Interviewer: A histidine sits on a strand of this site, between a proline and an alanine. The target is a cupin domain-containing protein from Pseudomonadota, and the binder is a nanobody.

Target: MSTPNPTQADHGTTAPRAFIAPAQLMNWNDLPREKMRPGIERAGFGGDHVLCQFAWVQPGATLRPHSHDFDQLVVVVEGECIFHVGGVPHACRPGSLLRVPPHTEHYIEVVGDKPVFEIDLFAPVREDYAHLMDHQREPAA

Starting nanobody: QVQLVESGGGLVQAGGSLRLSCAASGFTFRILMIAWYRQAPGKEREWVAAILYDFDIPKYADSVKGRFTISRDNAKNTVYLQMNSLKPEDTAVYYCYVERLSNYWGQGTQVTVSA

In silico complex, binder last:
Amino acid sequence: MSTPNPTQADHGTTAPRAFIAPAQLMNWNDLPREKMRPGIERAGFGGDHVLCQFAWVQPGATLRPHSHDFDQLVVVVEGECIFHVGGVPHACRPGSLLRVPPHTEHYIEVVGDKPVFEIDLFAPVREDYAHLMDHQREPAA
Amino acid sequence: QVQLVESGGGLVQAGGSLRLSCAASGFTFRILMIAWYRQAPGKEREWVAAILYDFDIPKYADSVKGRFTISRDNAKNTVYLQMNSLKPEDTAVYYCYVERLSNYWGQGTQVTVSA
Repeated sequence: MSTPNPTQADHGTTAPRAFIAPAQLMNWNDLPREKMRPGIERAGFGGDHVLCQFAWVQPGATLRPHSHDFDQLVVVVEGECIFHVGGVPHACRPGSLLRVPPHTEHYIEVVGDKPVFEIDLFAPVREDYAHLMDHQREPAA
Repeated sequence: QVQLVESGGGLVQAGGSLRLSCAASGFTFRILMIAWYRQAPGKEREWVAAILYDFDIPKYADSVKGRFTISRDNAKNTVYLQMNSLKPEDTAVYYCYVERLSNYWGQGTQVTVSA
């Protein structure tokens, strides 16, 4: 049996993305964490159009400059650090907000002896980070 | 009443030295970092050096590493920029700058996540 009106489907896409359940309440302390590198753990929470990456960065963690094609908003929740953006240091503490423009090299440097907890916001959802939202999807029955 | 007062500029020959001072006063918030920027005629302003105030950690642009030294006097709320081995390309107006928590997104507001 043919599907009704298949030519109105997503032209140029092979399949829709998996849907996140409509409403979800969680606490970032309960999110599953993955280790990226020694001294860096992360977790994710998001929806169809936005991703929050949560990062816990220890003093002395390896610094990895990187850039990407989209805006990144950073929220520092705990600890003190320097965000290097385009070679310019920005001192951050709890409550700091930082916009990282597209195509701009950046990395974090923890200062002092306390870990940093920070949140990175991305829209649209980064495909390379989408696995961080796997815990939000219902398993198959 | 917030004031940043730069001093110590002048004319010097290549290879010479100057010491700049930045006196900071009137702030009602904790200073995180004091920085020096410079702007040559016809060019965009560029970052030169910074000191993370509470940590006393200096940072430098690559173009000045090994020649410039930033420091502060804890008692005077003053930051110094010692410039040695000066080159003609160092010619610029030098500005003292304080980055505020809300500076990137606007004036005077720390984003407060209310309960």

How should we read what follows?

Designer: Every complex is a model, and every outcome a prediction drawn from it. Mutations are always in the nanobody, numbered sequentially, and each design is compared with the baseline, the best so far.

Interviewer: What about Arg30 to Tyr, Met33 to Trp and Phe55 to Lys?

Designer: In CDR1, Arg30 forms a salt bridge with the target's Glu80, near its Arg93, and Met33 lies against its Pro89, His90 and Ala91. Phe55, in CDR2, meets the target's Glu80, Val111 and Gly112. The design is predicted to bind worse. No reliable pose emerges, so the cause is unclear.

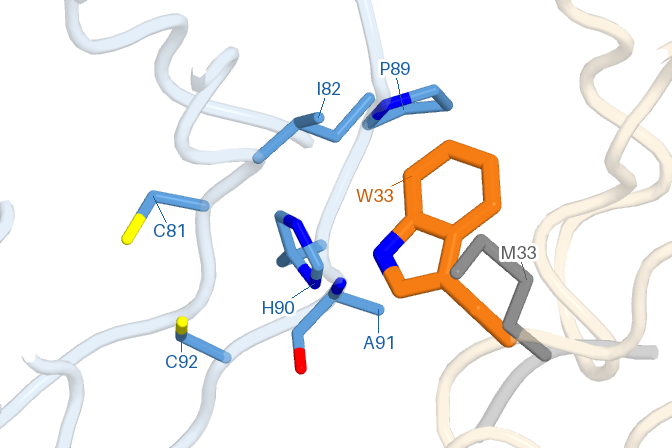
Met33 to Trp, overlaid on the earlier pose near target Pro89, His90 and Ala91, with the old side chain gray, the new orange and the target blue. Throughout, dashed lines are the polar contacts of just the one model drawn; the description keeps to bonds found in a majority of the models.

Interviewer: And Leu101 to Ala, in CDR3?

Designer: Leu101 has no lasting target contact. Predicted binding is about the same. Ala makes none either, though framework Trp47 gains the target's Gly87. The leucine seems dispensable.

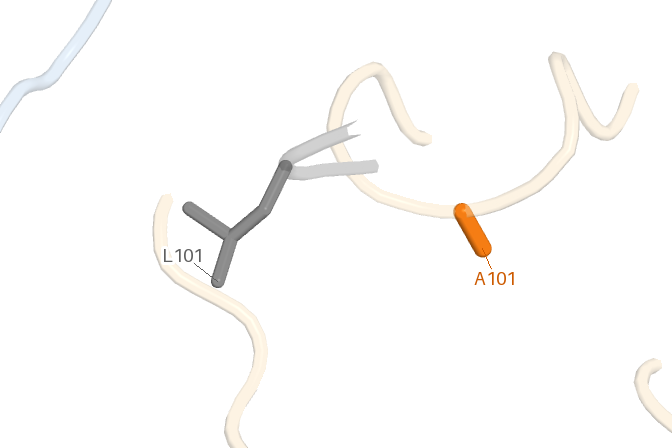
Leu101 to Ala, with no target residue nearby.

Interviewer: Met33 to Ile, Ala50 to Ile and Tyr104 to Trp?

Designer: Met33 covers the target's histidine strand, Ala50 grazes its Pro89, and Tyr104 makes no steady contact. This one is predicted to bind worse, with an uncertain pose. Branched side chains may crowd that strand.

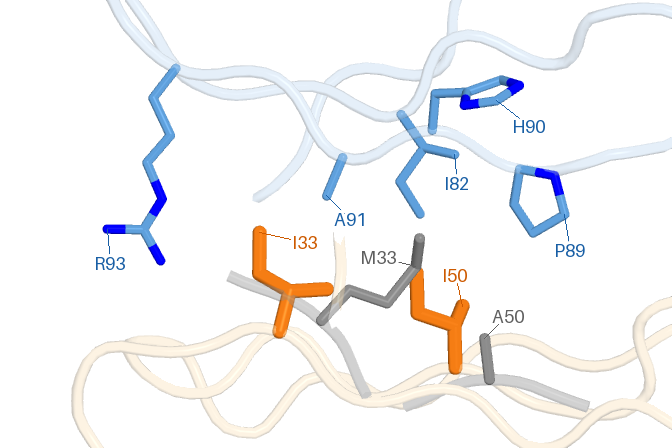
Met33 to Ile and Ala50 to Ile, near target Pro89, His90 and Ala91.

Interviewer: What does Ile34 to Thr do?

Designer: Ile34, in CDR1, doesn't engage the target. The mutant is predicted to bind worse and has no dependable pose. This position usually faces a nanobody's core, so a smaller, polar residue may weaken the loop's support.

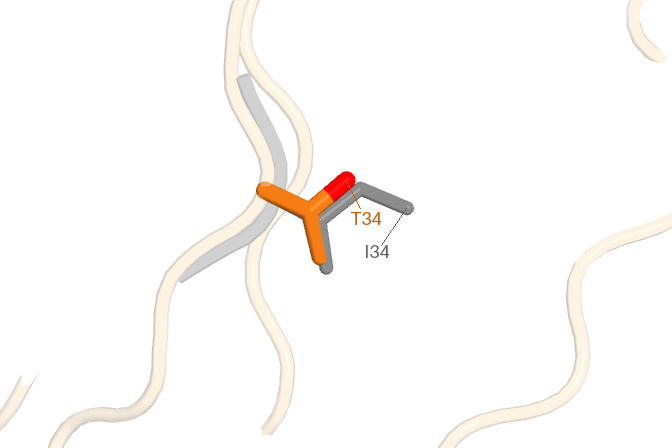
Ile34 to Thr on the earlier pose, with no target residue nearby.

Interviewer: Arg30 to Glu, with Asp54 to Ile and Asp56 to Gly in CDR2?

Designer: Arg30 pairs with the target's Glu80 but sits near its positive Arg93; neither aspartate holds a contact. The design is predicted to bind better and becomes the baseline. Glu30 pairs with the target's Arg93, Ile54 meets its Ala91, and Gly56 stays free. The pose shifts, bringing Leu52 onto the target's Pro89 and Phe55 onto its Cys81, while Leu32 and Met33 lose contacts. Charge matching and added nonpolar contact plausibly help, but I can't separate them.

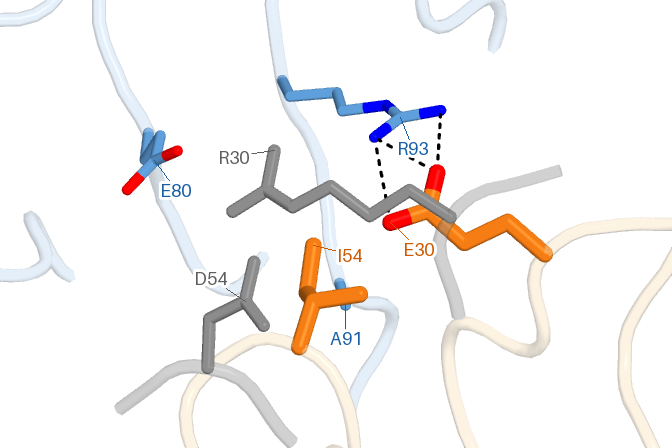
Arg30 to Glu and Asp54 to Ile, beside target Glu80, Ala91 and Arg93.

Interviewer: Leu52 to Phe, Ile54 to Val and Glu99 to Lys?

Designer: Leu52 rests on the target's Ile82 and Pro89, Ile54 on its Ala91, and Glu99, in CDR3, hydrogen-bonds to its His90. The trio is predicted to bind far worse, with no trustworthy pose. Lysine cannot accept that hydrogen bond, which may contribute.

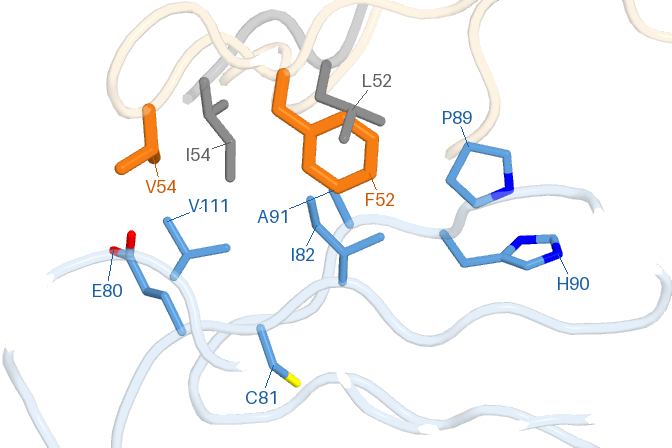
Leu52 to Phe and Ile54 to Val, near target Ile82, Pro89 and Ala91.

Interviewer: Ile34 to Thr, now with Pro58 to Thr and Leu101 to Ser?

Designer: None of the three has a steady target contact. Together the mutations are predicted to bind worse. The new residues make no contacts either, and Leu52 loses the target's Pro89. I suspect Thr34, given its result alone.

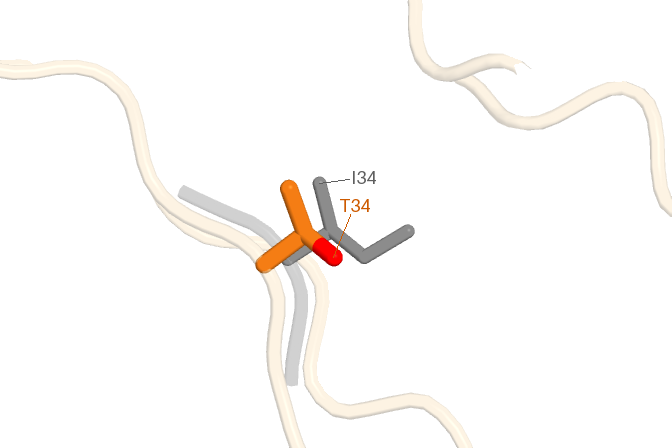
Ile34 to Thr, with no target residue in range.

Interviewer: Glu30 to Gly, Leu32 to Ile and Glu99 to Tyr?

Designer: The glutamates hold the target's Arg93 and His90, while Leu32 brushes its Ala91 and Arg93. This design is predicted to bind far worse. Its placement is unresolved, perhaps because both acidic partners are gone.

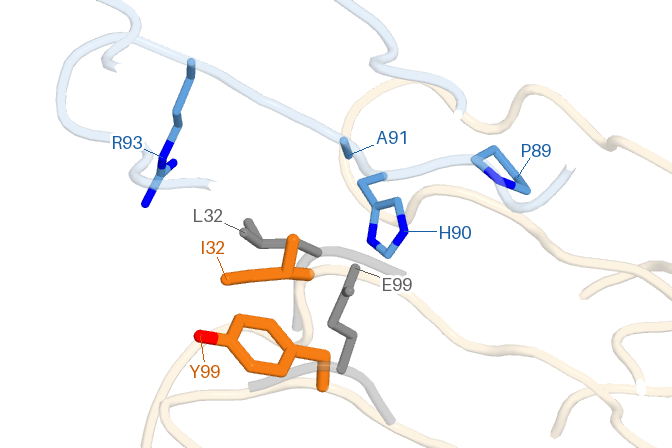
Glu99 to Tyr and Leu32 to Ile on the earlier pose, near target His90, Ala91 and Arg93.

Interviewer: Leu32 to Ser, Phe55 to Gln and Ile57 to Glu?

Designer: Leu32 is marginal, but Phe55 spans the target's Glu80, Cys81, Ile82, Ala91 and Val111, and Ile57 also meets that valine. The result is predicted to bind far worse, without a settled pose. Polar side chains probably suit this largely nonpolar patch poorly.

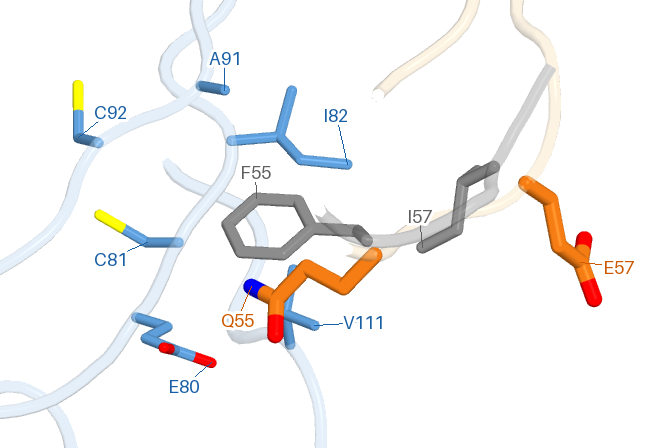
Phe55 to Gln and Ile57 to Glu on the earlier pose, near target Ile82 and Val111.

Interviewer: Leu52 to Ile, Ile54 to Val and Lys59 to Ser?

Designer: The first two cover the target's Ile82, Pro89 and Ala91. Lys59 lies along its Pro89 and forms a salt bridge with its Glu109. Modelled binding is far worse, and the pose is unreliable. Serine offers neither lysine's reach nor its charge, one possible cause.

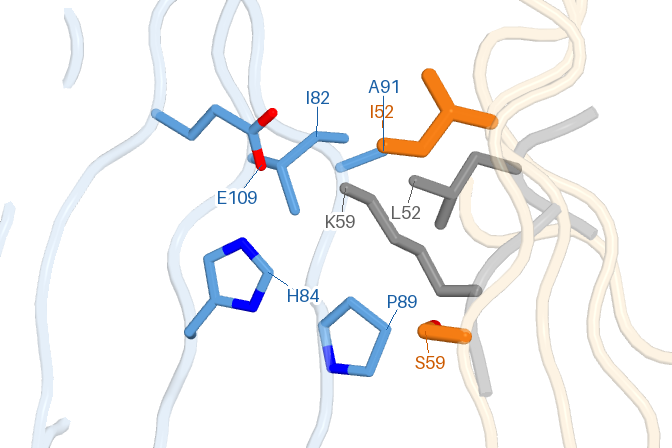
Leu52 to Ile and Lys59 to Ser, near target Ile82, Pro89 and Glu109.

Interviewer: Pro58 to Thr by itself?

Designer: Pro58, in CDR2, has no stable contact. The design is predicted to bind better, so it is the new baseline. Thr58 also stays off the target. Met33 regains the target's Pro89 as Leu52 loses it, and Ile54 loses its Ala91 contact. Those trades don't explain the gain; removing proline may relax the backbone.

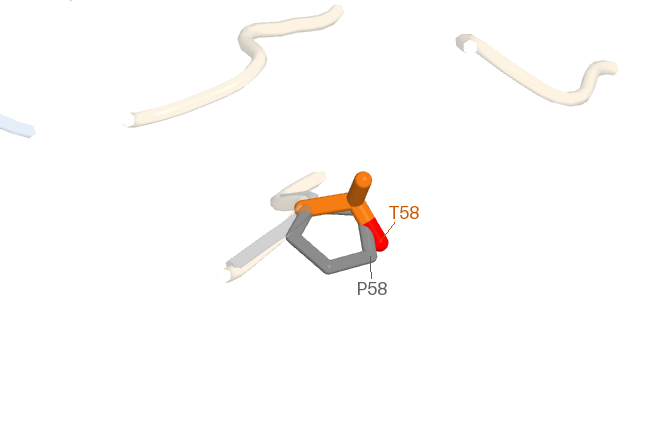
Pro58 to Thr, with no target residue nearby.

Interviewer: Leu32 to Tyr, Ile54 to Val and Ile57 to Val?

Designer: Here Leu32 touches the target's Arg93, Ile54 skims it, and Ile57 meets the target's Ile82 and Val111. The combination is predicted to bind far worse. There is no credible pose, though shorter side chains could leave gaps.

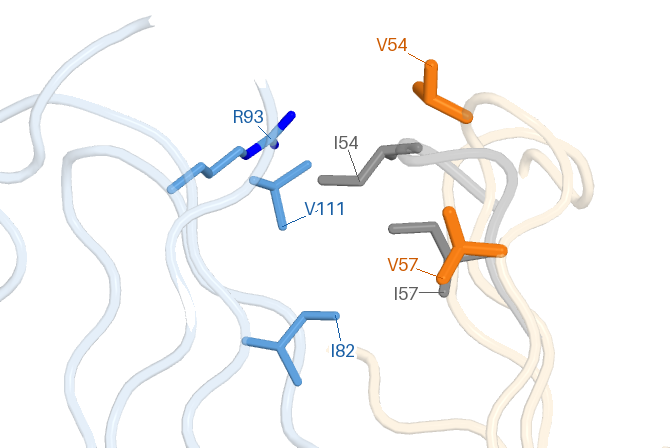
Ile57 to Val and Ile54 to Val on the earlier pose, near target Ile82, Arg93 and Val111.

Interviewer: Phe29 to Ser, Arg100 to Ser and Leu101 to Ser?

Designer: These CDR1 and CDR3 residues hold no target contacts. The design is predicted to bind better, and all three serines join the baseline. They make no contacts themselves, but Ala50 and Leu52 take over the target's Pro89 from Met33, and Ile54 returns to its Ala91. The effect looks indirect, and no single serine can be credited.

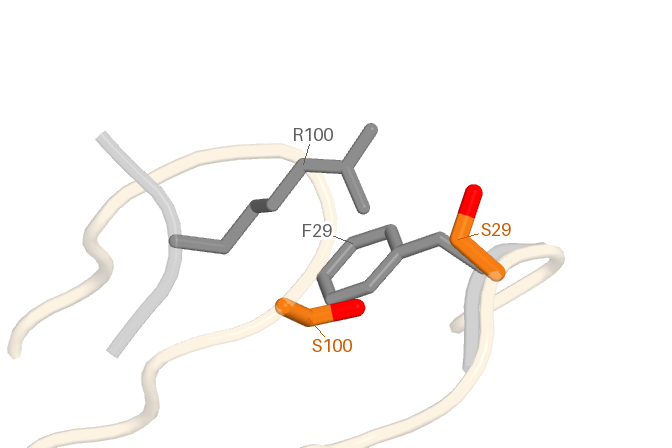
Arg100 to Ser and Phe29 to Ser, with no target residue in range.

Interviewer: Met33 to Ile, Leu52 to Arg and Phe55 to Trp?

Designer: Met33 now only grazes the target's Pro89 and His90, while Leu52 and Phe55 share its Ile82 and Ala91. This set is predicted to bind far worse, and no clear pose forms. Charge or bulk may disrupt that patch.

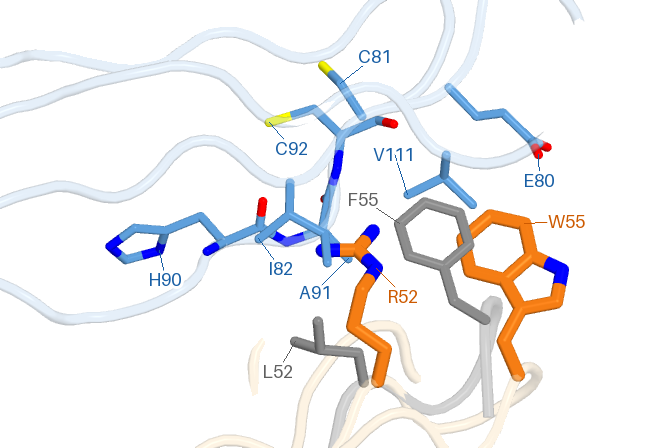
Phe55 to Trp and Leu52 to Arg on the earlier pose, near target Ile82, Ala91 and Val111.

Interviewer: Glu30 to Arg, Ile54 to Asp and Gly56 to Asp, restoring the starting residues?

Designer: Glu30 pairs with the target's Arg93, Ile54 touches its Ala91, and Gly56 is free. The reversal is predicted to bind far worse. Asp54 picks up the salt bridge with the target's Arg93, but Arg30 puts a like charge nearby. Asp56 makes no contact, and Ala50 and Leu52 lose the target's Pro89. That bridge apparently cannot offset the repulsion and lost packing.

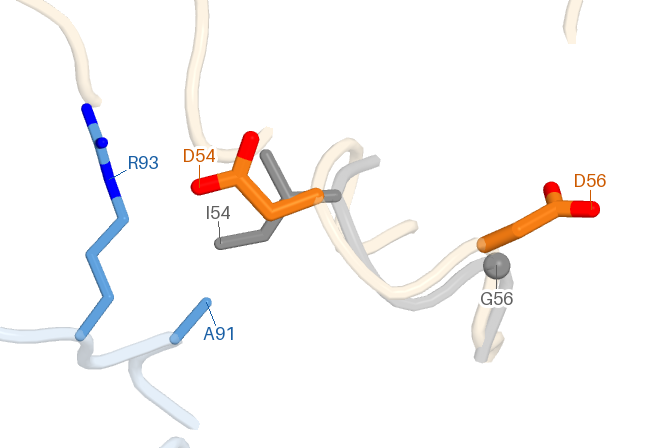
Ile54 to Asp and Gly56 to Asp, near target Ala91 and Arg93.

Interviewer: Leu32 to Arg, Met33 to Phe and Phe55 to Leu?

Designer: Leu32 and Met33 touch the target lightly, whereas Phe55 reaches from its Glu80 to its Val111. The prediction is far worse binding, with no convincing pose. Leucine may cover too little, or Arg32 may repel the target's Arg93.

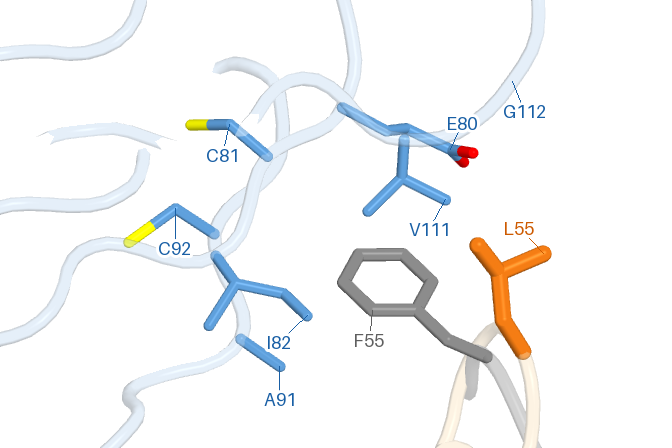
Phe55 to Leu on the earlier pose, near target Glu80, Ile82 and Val111.

Interviewer: Glu99 to Tyr alone?

Designer: Glu99 lies against the target's His90 and hydrogen-bonds to it. The mutant is predicted to bind far worse. Tyr99 keeps no steady contact, and Ala50 and Leu52 leave the target's Pro89. The glutamate seems to anchor the neighboring contacts too.

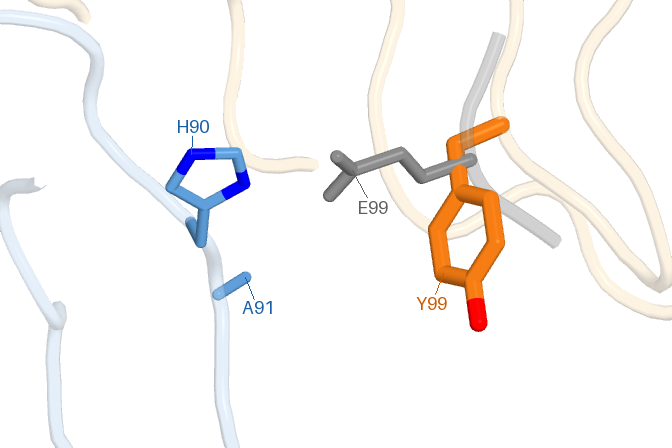
Glu99 to Tyr, beside target His90 and Ala91.

Interviewer: Which design is best overall?

Designer: The one carrying Ser29, Glu30, Ile54, Gly56, Thr58, Ser100 and Ser101. It is predicted to bind far better than the start, with moderate confidence in its interface.

Final nanobody: QVQLVESGGGLVQAGGSLRLSCAASGFTSEILMIAWYRQAPGKEREWVAAILYIFGITKYADSVKGRFTISRDNAKNTVYLQMNSLKPEDTAVYYCYVESSSNYWGQGTQVTVSA

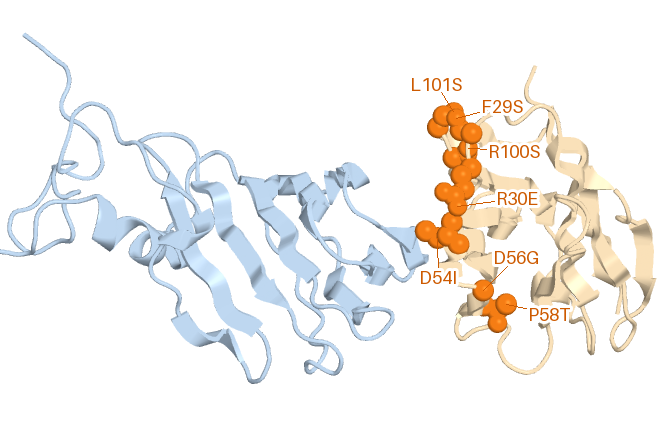
The final complex, target pale blue and binder pale orange, with mutated side chains as orange spheres.

Interviewer: So what does this target want?

Designer: The predictions favor nonpolar cover flanked by matched polar partners. The nanobody's Leu52, Ile54, Phe55 and Ile57 cover the target's Ile82, Ala91 and Val111, while its Tyr37, Trp47 and Ala50 meet the target's Gly87 to Pro89 stretch. Around them, the binder offers Glu99 to the target's His90, Glu30 to its Arg93 and Lys59 to its Glu109. Away from the interface, threonine is favored over proline at binder position 58.

They disfavor tyrosine at binder position 99 and threonine at 34, both seen alone. Positive charge near the target's Arg93 and polar or resized side chains on the nonpolar patch also look unfavorable, though that evidence comes only from combined mutations.